The target is the cupin domain-containing protein WbuC, a cupin fold metalloprotein.

Target sequence: MSRVELINQAMLAELSAGAASSPRLRKNLNFHPANESPCHRMLNALQPGTYVQPHCHTEAGKDESIVVLSGKFGCLIFDEAGKVIQACTLQAGGENSGINIPLGVFHSLVALAPDSVFFESKQGPWSPLAEHERGAWAPREGEAGWQDYLAFMLSHF

Starting minibinder sequence: ESFKERMARKLNEGLAEAGLGSVDEDLDIGQMSTDDKVKLFEVAVEAFEEVANDPEASPLQRELAATNAEANRKYLERDLRRRAREAAAR

Computed backbone of the complex, before any changes:
Amino acid sequence: MSRVELINQAMLAELSAGAASSPRLRKNLNFHPANESPCHRMLNALQPGTYVQPHCHTEAGKDESIVVLSGKFGCLIFDEAGKVIQACTLQAGGENSGINIPLGVFHSLVALAPDSVFFESKQGPWSPLAEHERGAWAPREGEAGWQDYLAFMLSHF
Amino acid sequence: ESFKERMARKLNEGLAEAGLGSVDEDLDIGQMSTDDKVKLFEVAVEAFEEVANDPEASPLQRELAATNAEANRKYLERDLRRRAREAAAR
């Protein structure tokens, strides 16, 4: 049974600490009780160096909203050929606190500060990305060239 | 070997030596004791510092590793203070 939980400094710090000591440099905290839940709400902590392959979501209801709670992110929007068509920074209390990403829009995020955390909401259930939902121009996590591609993304900020 | 794979290997080696198991996406540091968190962050600092000082690593890899070594050092210091407070409260 779920309890009322505050999204407070201690919760964000523990999640960011988990990300800092993780090989992926990232960690999520799910508020929904199971992958099968119809409404996913979660926190994602990223540390600098986290690589998120450009991707989109095409399944109905998988469009997502992201709101930054701490730190700073760079968000990139791509066309289907992999051209960067928009770059913006997201930061709590800044000019842009979050972004709403429609279905089919290729995007990625980079952490621009240590201890960066965002809140994410989208429809469940969880499912892995389909091949066509991955940005074919960009390496997968762990593939040769991912570090150079991360540097390319960072260069927009 | 990718940066992620190298870091996972180094972290797992250090965690095994410390008796803390292995890293994965499901490691719940919120359930760890303060003493175990201190060990975890000591291992992580060492692992990232090794990459930060590795001449075979790219300049970006070294910079990112140095940043993350510093982040883990911050958490190490926090949990050392927490441990001291817990000891004083006895």

All structures and binding effects here are computed predictions, presumably reasonable guesses but not measurements.

## Candidate 1: G30F

When G30F was introduced into the starting design, predicted binding improved greatly. The glycine, in a binder loop, had made no stable contact, whereas the phenylalanine settled against target M11, E14, L15 and L29. Its ring probably helped by covering a largely hydrophobic patch that glycine could not reach. This candidate became the template, the best design so far and the base for further swaps.

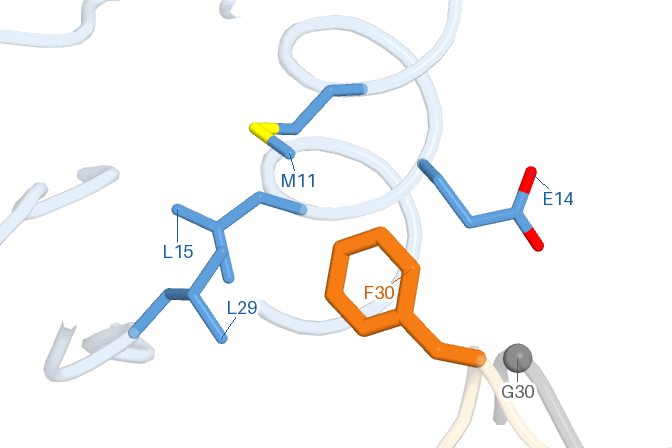
G30F beside target M11, E14, L15 and L29, with the old side chain gray, the new one orange and target residues blue. Here and below, any dashes link polar atoms that lie close in one sampled model; the text goes by what most predictions agree on, which may be fewer bonds.

## Candidate 2: A71M

A71M came back with predicted affinity flat. In the binder's third helix, alanine had only grazed target A20, while methionine reached target Q47, P48 and P114. Touching more surface evidently was not enough here, and the template kept A71.

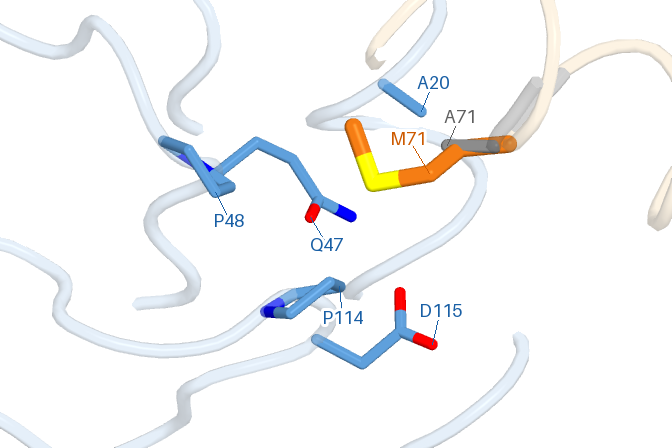
A71M with target A20, Q47, P48, P114 and D115.

## Candidate 3: Y75I

After Y75I, the binder showed a large loss in predicted affinity relative to the template. The tyrosine, in the third helix, had rested against target S16, A17 and D115 and hydrogen-bonded to D115. The variant could not be placed reliably on the target, so its contacts are unknown. Short, beta-branched isoleucine may have fitted poorly where a longer side chain had lain. Y75 stayed.

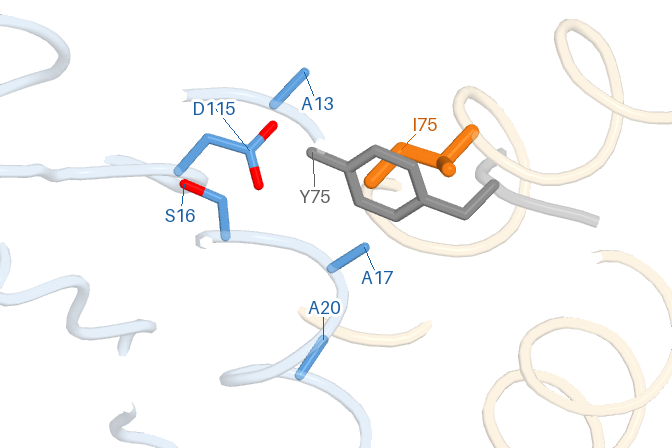
Y75I with target S16, A17, A20 and D115.

## Candidate 4: K4Q

What K4Q did, basically, was boost modelled binding. The lysine, in the binder's first helix, had held its positive charge next to the similarly charged target R24. Glutamine kept the R24 contact, touched target E141 and W146, and hydrogen-bonded to E141. Relief of charge repulsion was a likely reason for the gain, and Q4 joined the template.

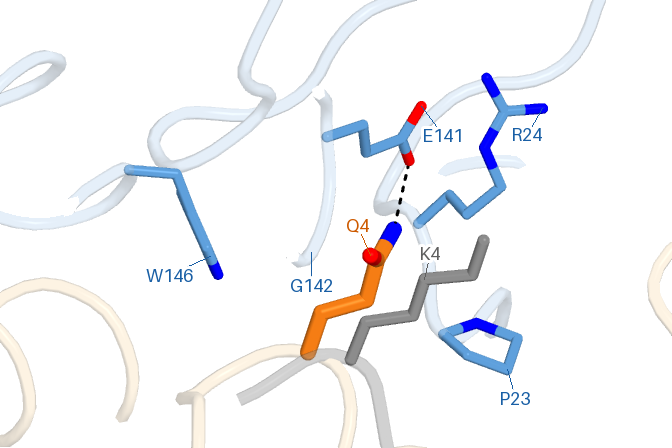
K4Q with target P23, R24, E141 and W146.

## Candidate 5: K74T

For K74T, the computed change in binding was a decrease. This third-helix lysine had formed a salt bridge with target D115, and threonine made no lasting contact. A short, neutral side chain presumably could not replace that charge pairing, so the swap was dropped.

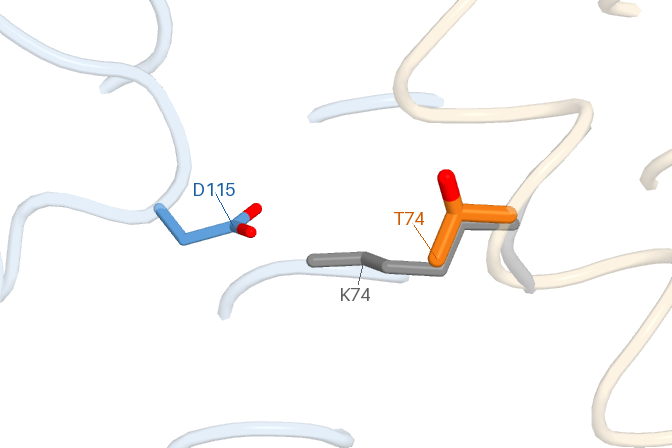
K74T with target D115.

## Candidate 6: A8I

With A8I in place, predicted binding was about the same as for the template. Both side chains leaned on target P23 from the first helix. Elsewhere, binder Q4 lost touch with target W146, and binder Q61 lost a hydrogen bond to target Q147. The added bulk brought no apparent benefit, and A8 stayed.

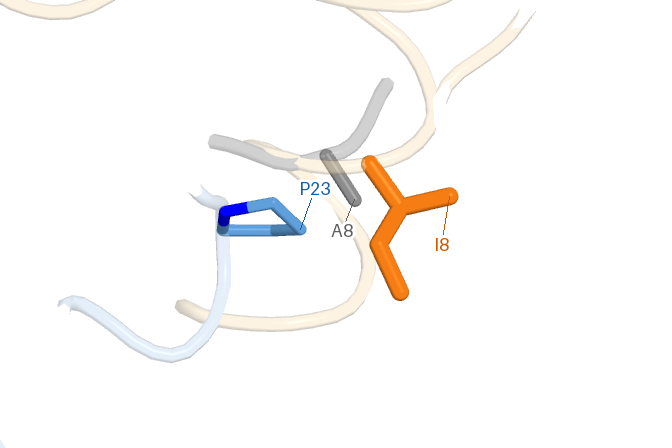
A8I with target P23.

## Candidate 7: A71R

When A71R went into the template, predicted binding improved. Where alanine had merely brushed target A20, arginine lay against A20 and Q47 and hydrogen-bonded to Q47. Since methionine had also reached Q47 without benefit, the polar tip probably mattered more than length alone. Other contacts shifted too, with binder F3 and L64 meeting target L25, so the hydrogen bond may not have been the whole story. R71 was carried forward.

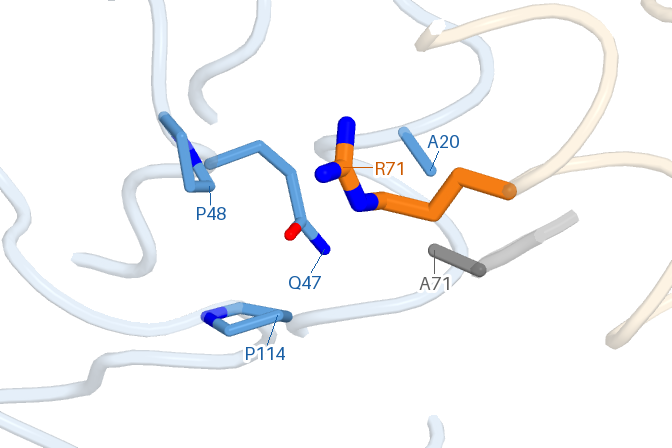
A71R with target A20, Q47, P48 and P114.

## Candidate 8: L60E

L60E came out level with the template in computed affinity. The leucine, in the third helix, had both nestled against target Q147 and made a backbone hydrogen bond with it. Glutamate hardly reached Q147, while binder L27 gained a backbone hydrogen bond to target K27. The Q147 contact seemed dispensable, but with no gain the template kept L60.

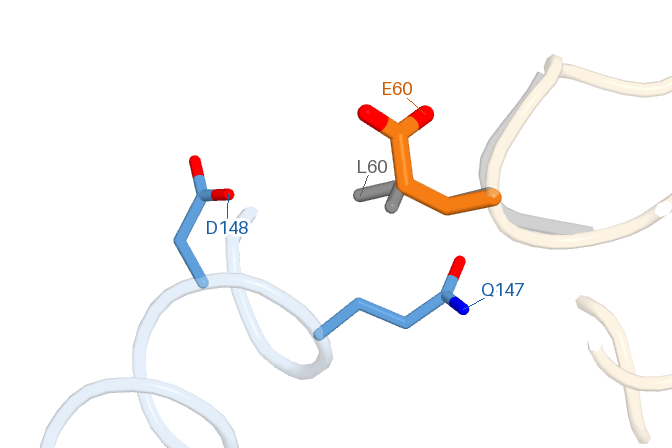
L60E with target Q147 and D148.

## Candidate 9: F41R

After F41R, the binder lost predicted affinity relative to the template. The phenylalanine, in the second helix, had covered target A17 and S21. Arginine still touched A17, and it added a salt bridge to target E14 and hydrogen bonds to S21 and the A17 backbone. Those bonds may not have repaid the cost of pulling a charged group out of water and giving up a flat hydrophobic ring. F41 stayed.

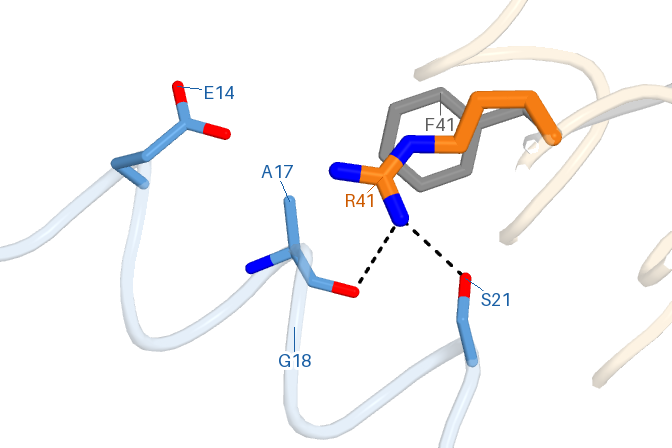
F41R with target E14, A17, G18 and S21.

## Candidate 10: L60S

L60S basically left modelled binding as it was. Serine still hydrogen-bonded to target Q147, though without the leucine's packing, and binder F3 slipped off target L25. Together with L60E, this suggested that binder position 60 had little need of a hydrophobic side chain. The template was unchanged.

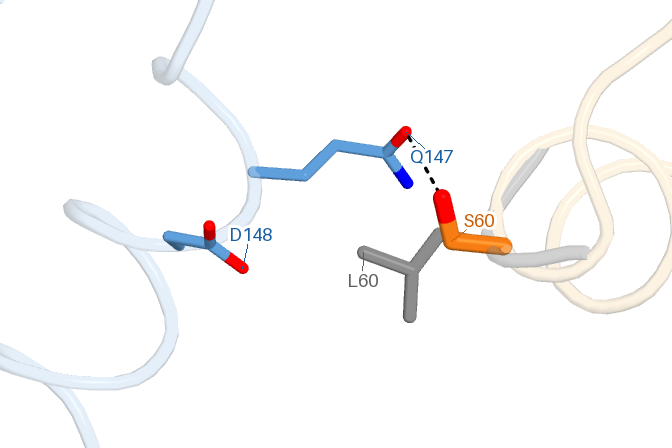
L60S with target Q147 and D148.

## Candidate 11: K37G

The predicted change in binding for K37G was a large decrease. The second-helix lysine had formed a salt bridge with target E14, and glycine offered no persistent contact in its place. Binder I29 also lost contact with target E14 and A17. The missing charge pair was the likeliest cause, perhaps compounded by glycine's tendency to loosen helices. The swap was discarded.

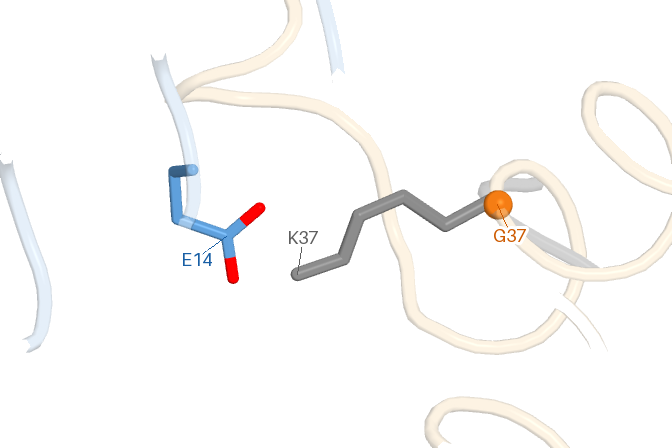
K37G with target E14.

## Candidate 12: Q4K

With Q4K in place, restoring the original lysine, predicted binding was much weaker than for the template. Both residues touched target R24, but lysine again brought like charges together. Glutamine showed no hydrogen bond to target E141 in this template, which pointed to repulsion as the better explanation in both directions. Q4 stayed.

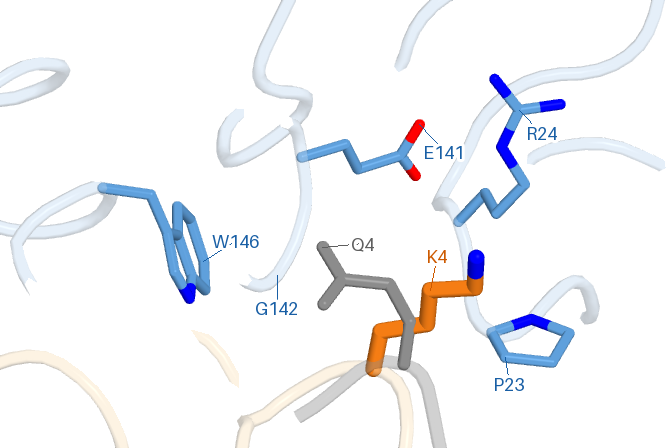
Q4K with target P23, R24, E141 and W146.

## Candidate 13: N72Y

When N72Y was introduced, predicted binding declined sharply. The third-helix asparagine had sat against target A20 and hydrogen-bonded to its backbone. No trustworthy bound arrangement emerged for the variant. One possibility is that tyrosine was too bulky for such a close approach to the target's main chain. The template kept N72.

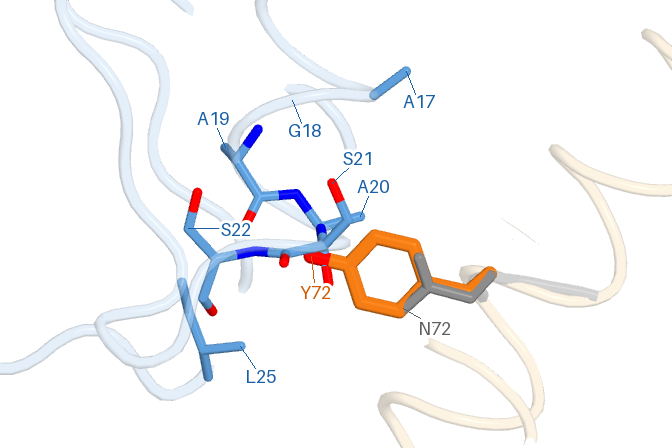
N72Y, laid onto the template's pose, with target A17, A20, S21 and L25.

## Candidate 14: L11M

L11M registered as flat in predicted affinity. The binder's first-helix leucine had rested on target P23, whereas methionine only skimmed target S21 and P23. New hydrogen bonds elsewhere, from binder L27 to target K27 and binder N72 to target S21, may have offset the looser fit. The swap was not kept.

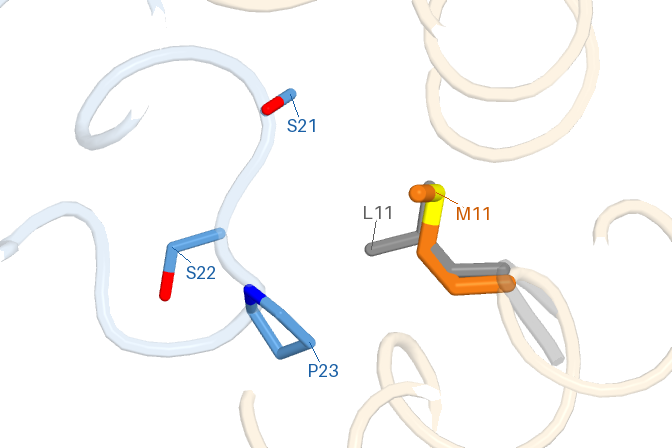
L11M with target S21, S22 and P23.

## Candidate 15: Y75M

After Y75M, the binder was on a par with the template in expected affinity. Methionine retained the tyrosine's contact with target A17 but gave up target A20 and the hydrogen bond to target D115. That made the lost hydrogen bond an unlikely explanation for Y75I. Reach and shape seemed more important, since methionine and tyrosine are both long and unbranched at the beta carbon. Y75 remained.

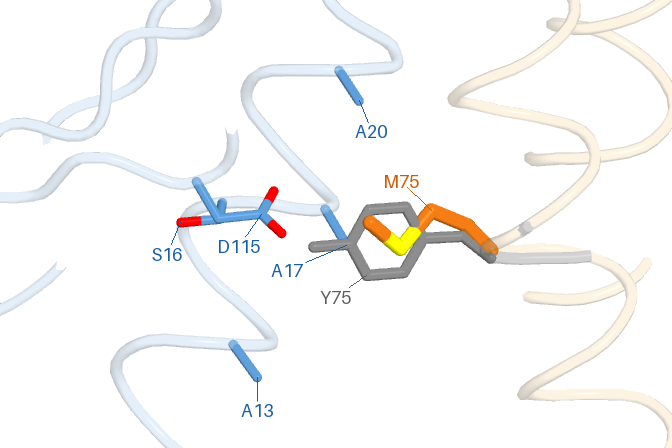
Y75M with target S16, A17, A20 and D115.

## Candidate 16: L27Y

What L27Y did was reduce predicted binding. In this binder loop, leucine and tyrosine alike made only glancing contact with target K27, so the local contacts did not explain the drop. Binder F3, I29 and L60 lost interactions with target L25, E14 and Q147, respectively, which hinted at an indirect effect. L27 stayed.

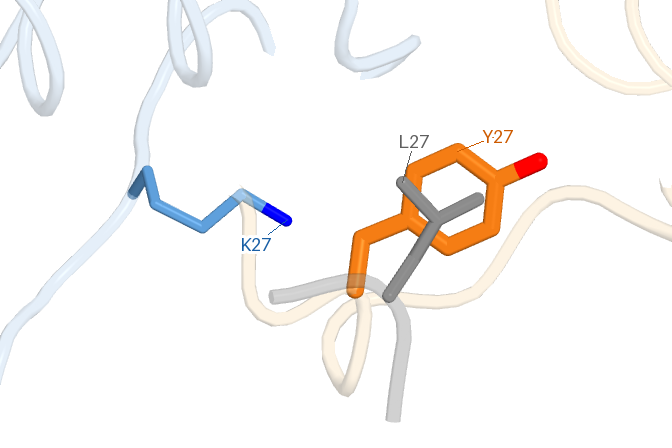
L27Y with target K27.

## Candidate 17: K37Y

For K37Y, the computed change in binding was a steep decrease. Tyrosine lay against target E14 but could not reproduce the lysine's salt bridge, and binder R71 lost its hydrogen bond to target Q47. With both a tiny and a bulky neutral residue faring badly, the positive charge looked like the important feature. The template kept K37.

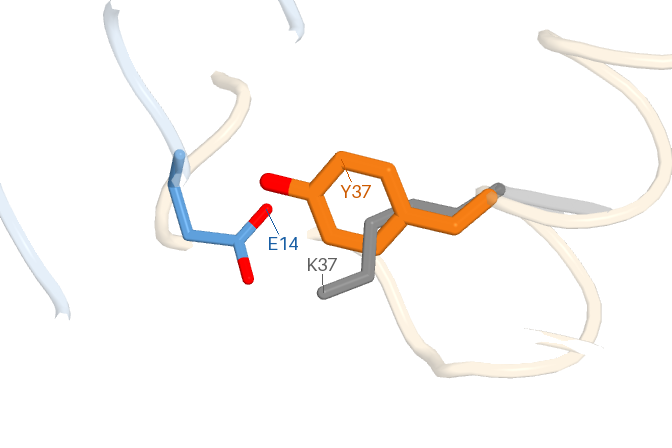
K37Y with target E14.

## Candidate 18: L27A

With L27A in place, modelled binding was weaker than for the template. Alanine, like leucine, scarcely met target K27, while binder F3 and L64 came away from target L25 amid other shifts. Because larger and smaller replacements both hurt, leucine may have helped shape the binder's own loop, though the contacts did not establish that. The swap was dropped.

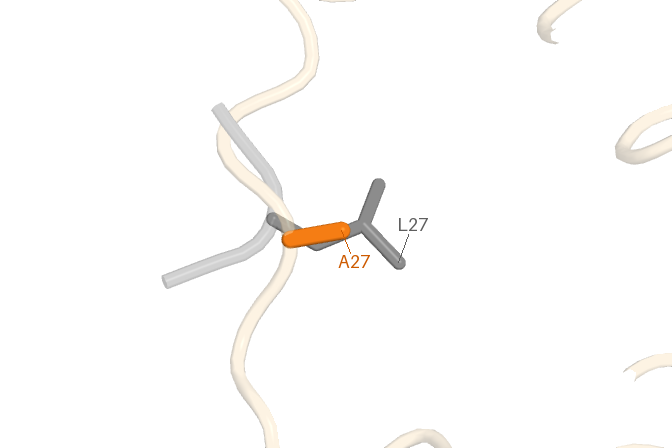
L27A, with no target residue near enough to be drawn.

## The best design and what the target wants

Candidate 7, carrying K4Q, G30F and A71R, was the best overall. It was predicted to bind far better than the starting design, with a confidently modelled interface.

Final sequence: ESFQERMARKLNEGLAEAGLGSVDEDLDIFQMSTDDKVKLFEVAVEAFEEVANDPEASPLQRELAATNAERNRKYLERDLRRRAREAAAR

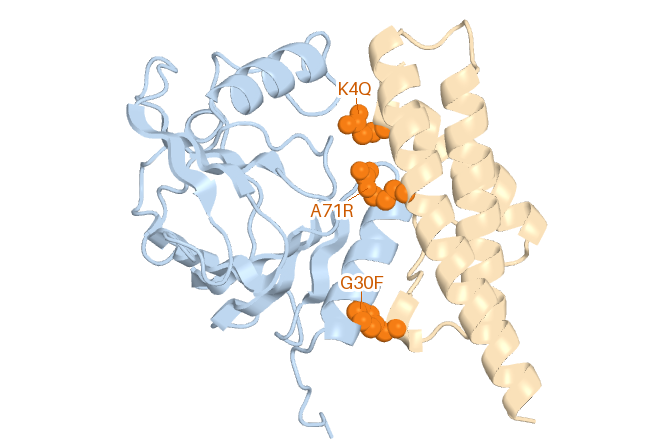
The final complex, with the target pale blue, the binder pale orange and the side chains changed by K4Q, G30F and A71R as orange spheres.

The predictions favor a binder that covers the target's nonpolar surfaces, with F30 on the patch formed by target M11, L15 and L29, and F41 over target A17 and S21. They also favor matched charges: binder K37 facing target E14, binder K74 facing target D115, and neutral binder Q4 beside target R24. Along the binder's third helix, they prefer a long hydrogen-bond donor at 71 for target Q47, a compact asparagine at 72 for the backbone of target A20, and tyrosine or methionine at 75 over target A17.

The binder swaps to avoid, by the same predictions, are those that put positive charge at 4 or 41, remove it from 37 or 74, place a bulky ring at 72 or isoleucine at 75, or trade L27 for something much larger or smaller. Binder positions 8, 11 and 60 tolerated the swaps tried but gained nothing from them.